User: The target is coproporphyrinogen III oxidase from Pseudomonadota.

Target sequence: MTAVVPLWVPVATALAGMGGALGSQFLSHYFAARREKKAADKKLASERAYIGSQLMIILAGFRVQCHEFSRFPVKDDGILPRPKAPDFSRVKGDWTVLDGVLQLRIHRLAFLRTQHEARLDAVFEEYTDGHEYRETASDVYQKLVGECDGIIQELSTLCALPSPWSLDE

Starting binder sequence: MKLKLKVYEILDDGSERLHGEKDIPEDIEEDELLLKPKRKGNVVKVQVSDDYIATFFSKMPVIIFILDENNNVLKESRVEKN

Predicted starting complex, target first:
């Protein structure tokens, strides 16, 4: 006497085995894709931190010079050099990790400096007592301080870095 | 090479009084030095090199020196009272 196994039992068992194998393959591909995304995100964050830290230091140095020059009538050290244009030529890293508008804003600083200095030179040629020169110098370099602060804030946010003035936080 | 910019005011009795001094950036070489002062009233703008402009305020006639580390005068210029 032999028990008869319905034909649907081996078919159902084979289909269950196929479902388990396909499910395992799907999960394997899902976790591999997740690891690749995590690695790409970490690389992007690392590249941003690398270029952002260099840019923020250069901008902070320029900002300090602009701020000191804008206070010219308050400080009497005798001689005050004009702030040098920020030099980004030695910045290492991949600029493409920054958005294009931010890149343009950063490179525009030298143009803005030239434009403001042309106005300061025009005031120098027009007036003889220094009051207008001092006021114009304060105005144009305070505008450059503000632009530097805006760029540093954008870099701090995008690159997940503290600003140069708050490293102890 | 360490260079220094010095400005002296010339007093009524002809004596010189130090008005200010500033170290010139070391990346500026001696052959790049200008010394082109321009005065408008009490504002004096000094072109020290192509990329280095310094400003000071004085109502007095001044004499401007560029000195080396040993205080040898490399360049000098006198700016009269306006």
């Amino acid at each position: 006497m032999t028990a008869v196994v319905p034909l649907w039992v081996p078919v159902a068992t084979a289909l269950a085995g196929m479902g388990g194998a396909l499910g395992s393959q799907f999960l394997s591909h899902y976790f591999a894709a997740r690891r690749e995304k995590k690695a790409a995100d970490k690389k992007l964050a690392s590249e941003r931190a690398y270029i952002g830290s260099q840019l923020m230091i250069i901008l902070a140095g320029f900002r300090v010079q602009c701020h000191e020059f804008s206070r010219f009538p308050v400080k009497d050290d005798g001689i005050l050099p004009r702030p040098k244009a920020p030099d980004f030529s030695r910045v290492k890293g991949d600029w493409t990790v920054l958005d294009g508008v931010l890149q343009l804003r950063i490179h525009r600083l030298a143009f803005l400096r030239t434009q403001h200095e042309a106005r300061l030179d025009a005031v120098f040629e027009e007036y003889t007592d220094g009051h207008e020169y001092r006021e114009t110098a304060s105005d144009v370099y305070q505008k450059l301080v503000g632009e530097c602060d805006g760029i540093i804030q954008e870099l701090s946010t995008l690159c997940a870095l503290p600003s140069p003035w708050s490293l102890d936080e | 090479m360490k260079l220094k910019l010095k400005v002296y005011e010339i007093l009524d009795d002809g004596s010189e009084r130090l008005h200010g001094e500033k170290d010139i950036p070391e990346d500026i070489e001696e052959d790049e030095l200008l010394l082109k002062p321009k005065r408008k009233g009490n504002v004096v703008k000094v072109q020290v090199s192509d990329d280095y402009i310094a400003t000071f305020f004085s109502k007095m006639p001044v004499i401007i020196f560029i000195l080396d580390e040993n205080n040898n005068v490399l360049k000098e210029s006198r700016v009269e009272k306006n």

Expert: Every structure and binding outcome here comes from a model, and none is measured.

User: In the first round, is the binder improved by T55V with M60Y?

Expert: It appears not; predicted binding worsens greatly. In the binder's fifth strand, V55 keeps threonine's backbone hydrogen bond to target L80 and its contact with Y133. Loop position 60 has no lasting target contact either way. The pose shifts and binder N42 and F57 lose target G130, which neither substitution obviously explains.

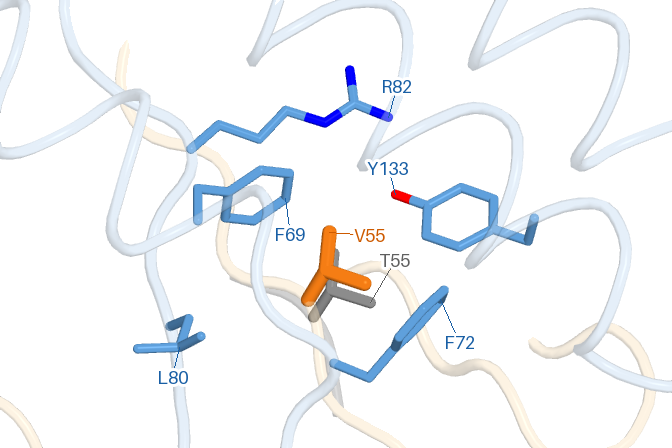
T55V near target L80 and Y133, with the old side chain gray, the new one orange and target residues blue. These views use one predicted model apiece and draw its polar contacts as dashes; the discussion ignores those that don't recur across predictions.

User: Describe the binding consequence of K45Q with F56I.

Expert: Improvement, as predicted. In the fourth strand, K45 forms a salt bridge with target D121 but sits near the like-charged R82. Q45 gives up the bridge and hydrogen-bonds to target R82 and Y133, still touching F124. I56 meets target I79 more lightly than phenylalanine does. Relief of repulsion may be the gain, though neither substitution is tested alone. This variant becomes the parent sequence.

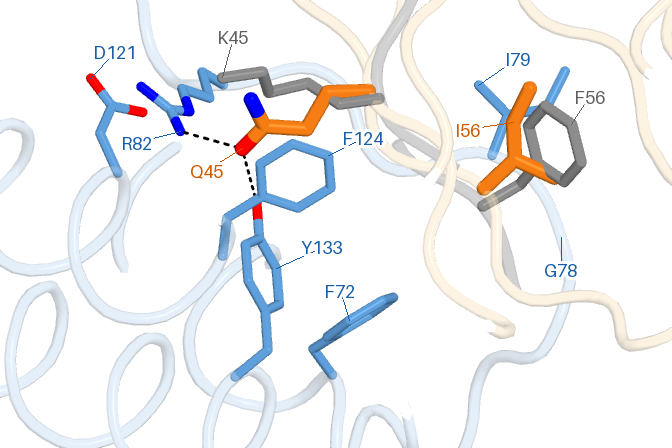
K45Q and F56I with target I79, R82, D121 and Y133.

User: How does binding shift, if at all, with K22V and M60Y?

Expert: It shifts downward in the model. In the second strand, V22 rests against target I79 and P81, as lysine does, and Y60 finds no stable partner. Binder N42 again loses its hydrogen bond to target G130. Both losing variants share M60Y, but the cause is unclear.

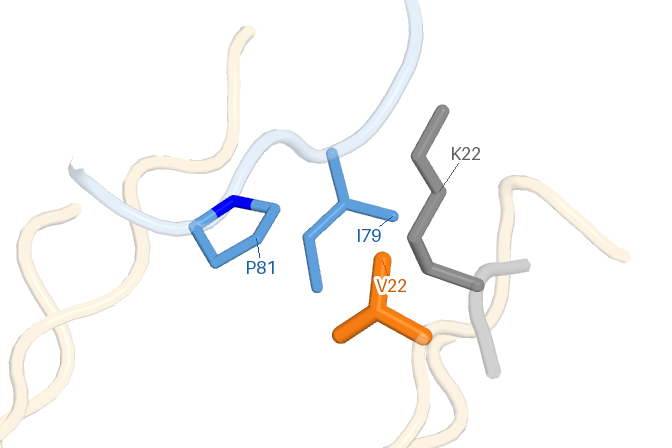
K22V beside target I79 and P81.

User: Characterise the effect of E21R, Q45R, Y52H and F57M.

Expert: Very unfavourable: predicted binding suffers badly. R45 restores the salt bridge to target D121 but loses the hydrogen bonds to R82 and Y133. In the fifth strand, M57 gains a backbone bond to target G78 but loses the phenyl ring's contacts with G130 and Y133. H52 keeps target P81 and adds R82, while position 21 stays peripheral. The returning positive charge and missing ring are plausible costs.

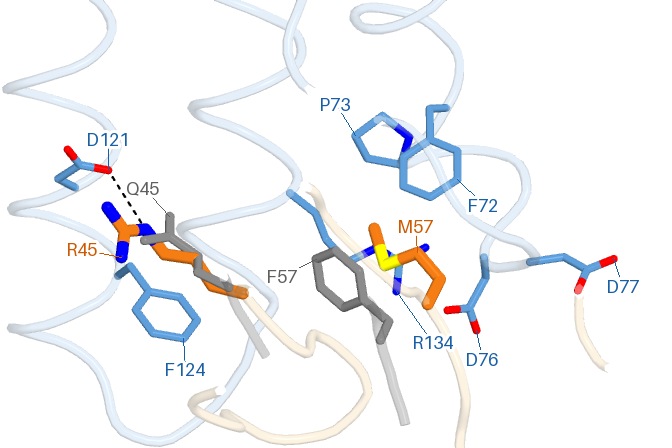
F57M and Q45R with target F72, D121, F124 and R134.

User: Is the binder improved by V7I, E21F, R39Y and A54G?

Expert: It appears not; computed binding falls sharply. I7, in the first strand, keeps valine's contact with target I79, and the other positions only graze the target before and after. Elsewhere, binder K40 loses its salt bridge to target E125. Glycine's flexibility may loosen the fifth strand, which pairs with the target's backbone.

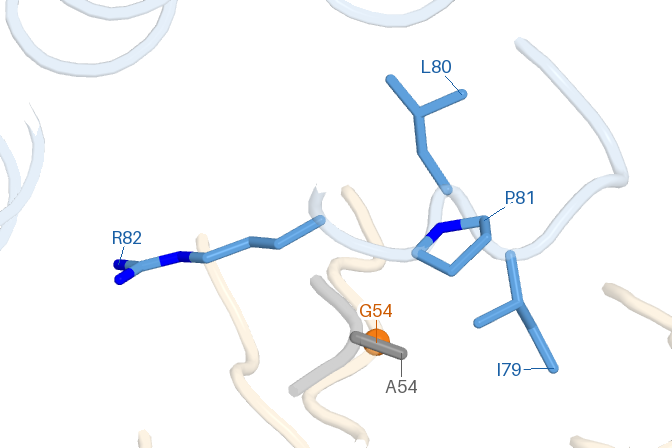
A54G beside target I79, L80 and P81.

User: What follows from R39K, K40T, N42H and Q45D?

Expert: Decline, by prediction. D45 makes a salt bridge with target R82 but approaches the like-charged D121, mirroring lysine's problem. In the third strand, T40 trades the salt bridge with target E125 for a hydrogen bond to Y127's backbone, and K39 stays marginal. In the adjoining loop, H42 loses asparagine's hydrogen bonds to the backbone of target T128, D129 and G130. Any of these losses could matter.

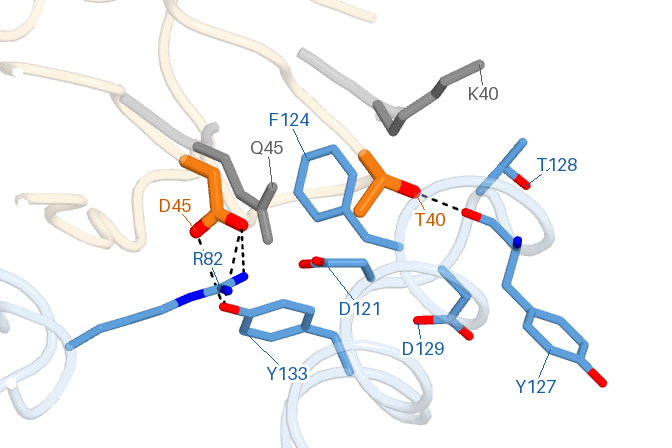
Q45D and K40T with target R82, D121, F124 and Y127.

User: Can you tell me how binding shifts with Y52R and F57L?

Expert: It is predicted to shift downward. R52 hydrogen-bonds to target R82's backbone but gives up tyrosine's packing against P81. L57 keeps target F72 and gains a backbone bond to G78, yet loses G130, Y133 and R134. Leucine may be too small to span this partly aromatic patch.

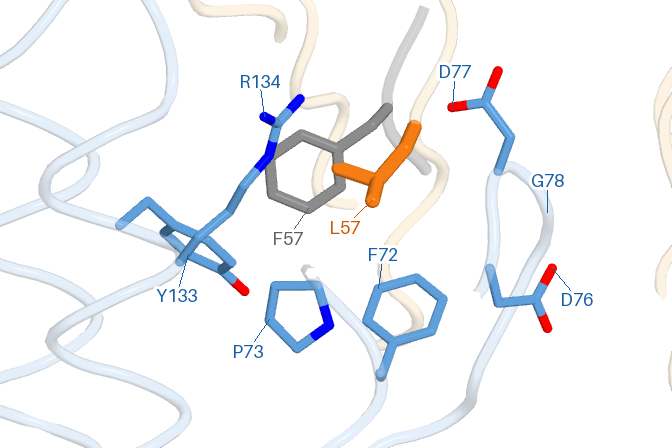
F57L with target F72, G78, Y133 and R134.

User: Characterise the effect of V7K with I53P.

Expert: Strongly unfavourable: modelled binding suffers. K7 still touches target I79 and adds a hydrogen bond to G78's backbone. P53 retains isoleucine's packing and backbone bond with target R82, but binder Q45 loses its bond to that arginine. Proline suits strands poorly and may strain this one.

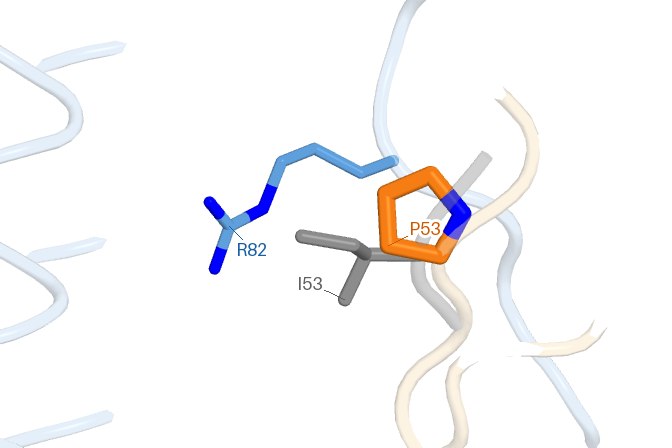
I53P beside target R82.

User: Is the binder improved by H19L with A54V?

Expert: It appears so; predicted binding strengthens. In the second strand, H19 touches target D77 and G78, and L19 extends that to I79. V54 settles against target P81, which alanine only brushes. Both plausibly add nonpolar packing along the target's strand, although binder E9 now lies near the like-charged target D77. This is the new parent sequence.

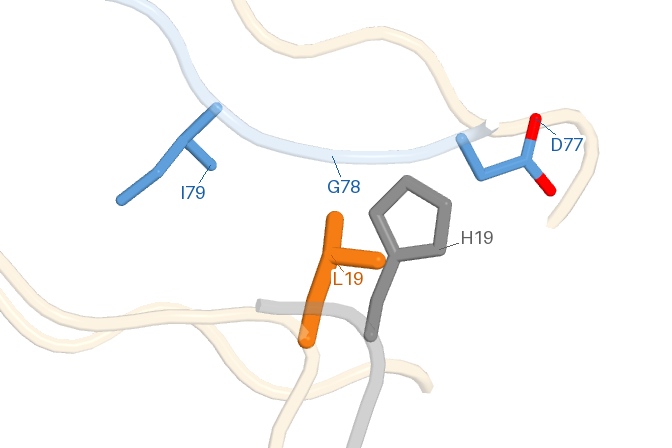
H19L with target D77, G78 and I79.

User: Give a verdict on the consequence of K22V with T55V.

Expert: Decline, and a steep predicted one. In the parent sequence, K22 lies against target I79 and P81, and T55 hydrogen-bonds to L80 and Y133. Valine lacks threonine's hydroxyl, but the model cannot place this variant reliably, so its contacts offer no explanation.

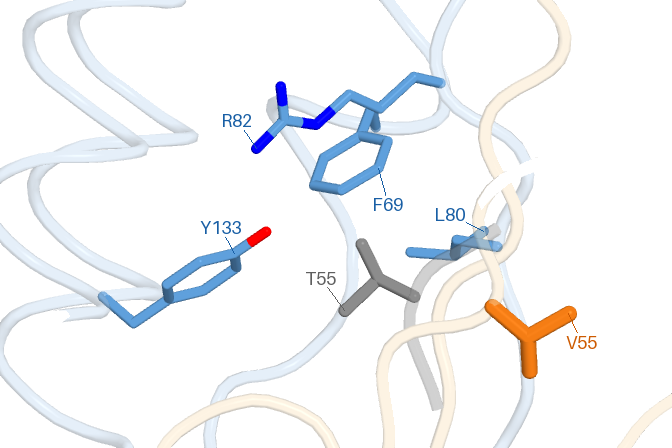
T55V, laid onto the parent sequence's pose, near target L80 and Y133.

User: How does binding shift with V43T, Q45T, F57H and S58R?

Expert: It shifts far downward in the prediction. In the fourth strand, T43 loses valine's contact with target F124 while hydrogen-bonding to R134, and the short T45 loses glutamine's bonds to R82 and Y133. H57 loses target Y133 and the parent's backbone bond to G78. Loop residue R58 gains a salt bridge with target D76, apparently too little to offset the losses around the aromatic residues.

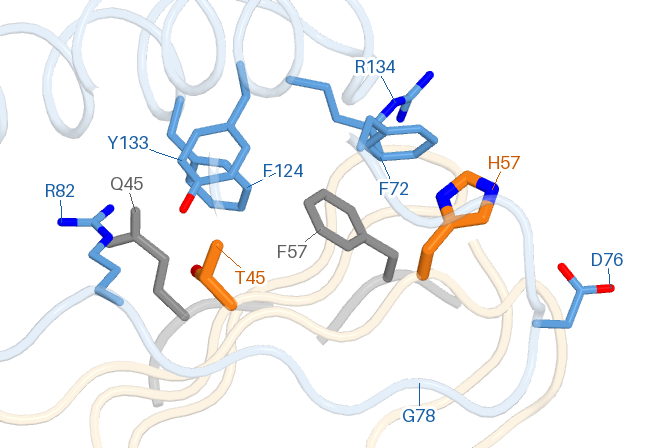
F57H and Q45T with target F72, R82, F124 and Y133.

User: Characterise the effect of G20V with T55V.

Expert: Unfavourable: predicted binding suffers heavily. G20, in the second strand, only skims target I79 in the parent sequence. A branched side chain there might disturb the fold, but the variant has no dependable modelled position, and the two substitutions cannot be separated.

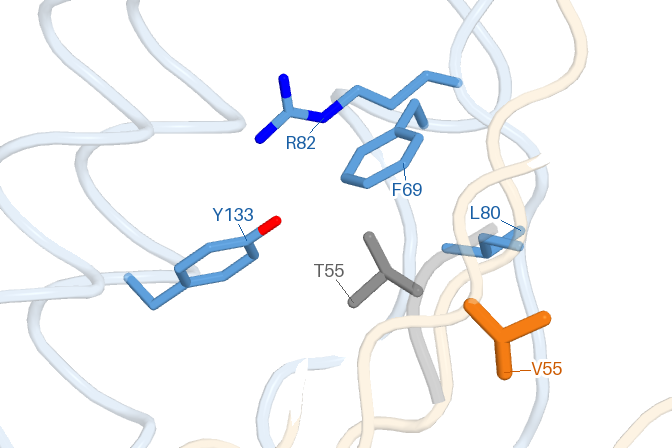
T55V, overlaid on the parent sequence's pose, with target F69, L80, R82 and Y133.

User: Is the binder improved by L19N with V54W?

Expert: It appears not; computed binding worsens. Polar N19 keeps only faint contact with target D77, G78 and I79, where leucine fits closely. W54 adds target L80 to P81, and the salt bridge with target K84 passes from binder D27 to E26. The extra bulk seemingly does not make up for leucine's packing.

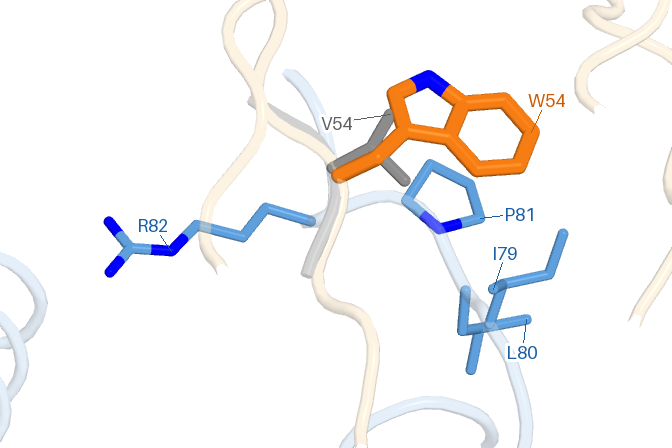
V54W with target I79, L80, P81 and R82.

User: What is the consequence of E9L, K40R, T55V and S58T?

Expert: Improvement, according to the model. L9, in the first strand, removes the negative charge near target D77, and T58 makes firmer contact with D77 than serine does. R40 preserves lysine's contact with target F124 and salt bridge to E125. V55 loses the hydrogen bond to target Y133 but keeps the backbone bond to L80 and nestles among F69, R82 and Y133. Binder N42 regains backbone bonds to target T128 and D129. T55V also appears in earlier losing variants, so its effect may depend on accompanying substitutions. This becomes the parent sequence.

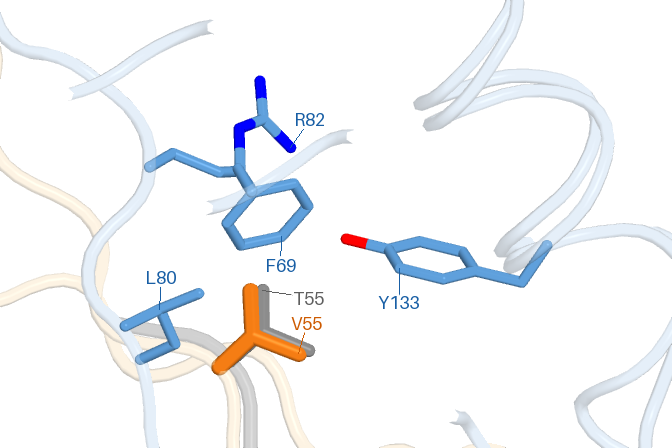
T55V among target F69, L80, R82 and Y133.

User: How does binding shift with Y52M and T58K?

Expert: It shifts steeply downward in the model. The substitutions remove the ring lying against target P81 and K84 and the threonine touching D77. Lysine might seem suited to that aspartate, but no trustworthy pose emerges, leaving the cause unresolved.

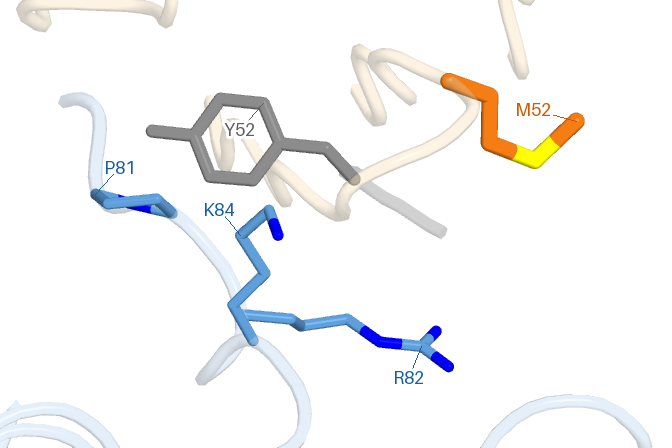
Y52M, laid onto the parent sequence's pose, near target P81, R82 and K84.

User: Which design is best overall, and what does this target want?

Expert: The best carries E9L, H19L, K40R, K45Q, A54V, T55V, F56I and S58T. It is predicted to bind far better than the start, with a confidently modelled interface.

Final sequence: MKLKLKVYLILDDGSERLLGEKDIPEDIEEDELLLKPKRRGNVVQVQVSDDYIVVIFTKMPVIIFILDENNNVLKESRVEKN

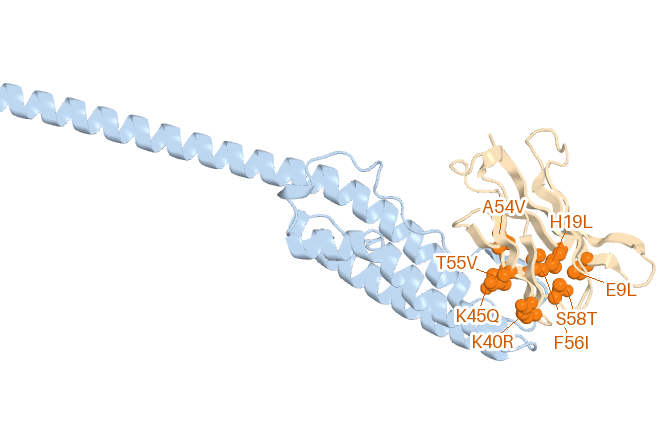
The final complex, with the target pale blue, the binder pale orange and side chains that differ from the start as orange spheres.

The predictions favour a binder strand whose positions 53, 55 and 57 pair with the backbone of target R82, L80 and G78. Around it, they favour nonpolar V7, L19 and V54, with Y52 and the long chain of K22, covering target I79 and P81. Binder V43, V55 and aromatic F57 meet the target's aromatic patch of F69, F72, F124 and Y133.

Between target R82 and D121, they favour a neutral hydrogen-bonding side chain with some reach, such as Q45. At the edges, they favour positive residues at binder 38 and 40 facing target E125, acidic D27 and D51 facing K84 and R113, N42 against the backbone of T128 and D129, and uncharged residues at 9 and 58 near D77.

They disfavour variants with charge at binder 45, replacements for Y52 or F57, or proline or glycine in the pairing strand. Because every substitution comes with others, these preferences remain inferences.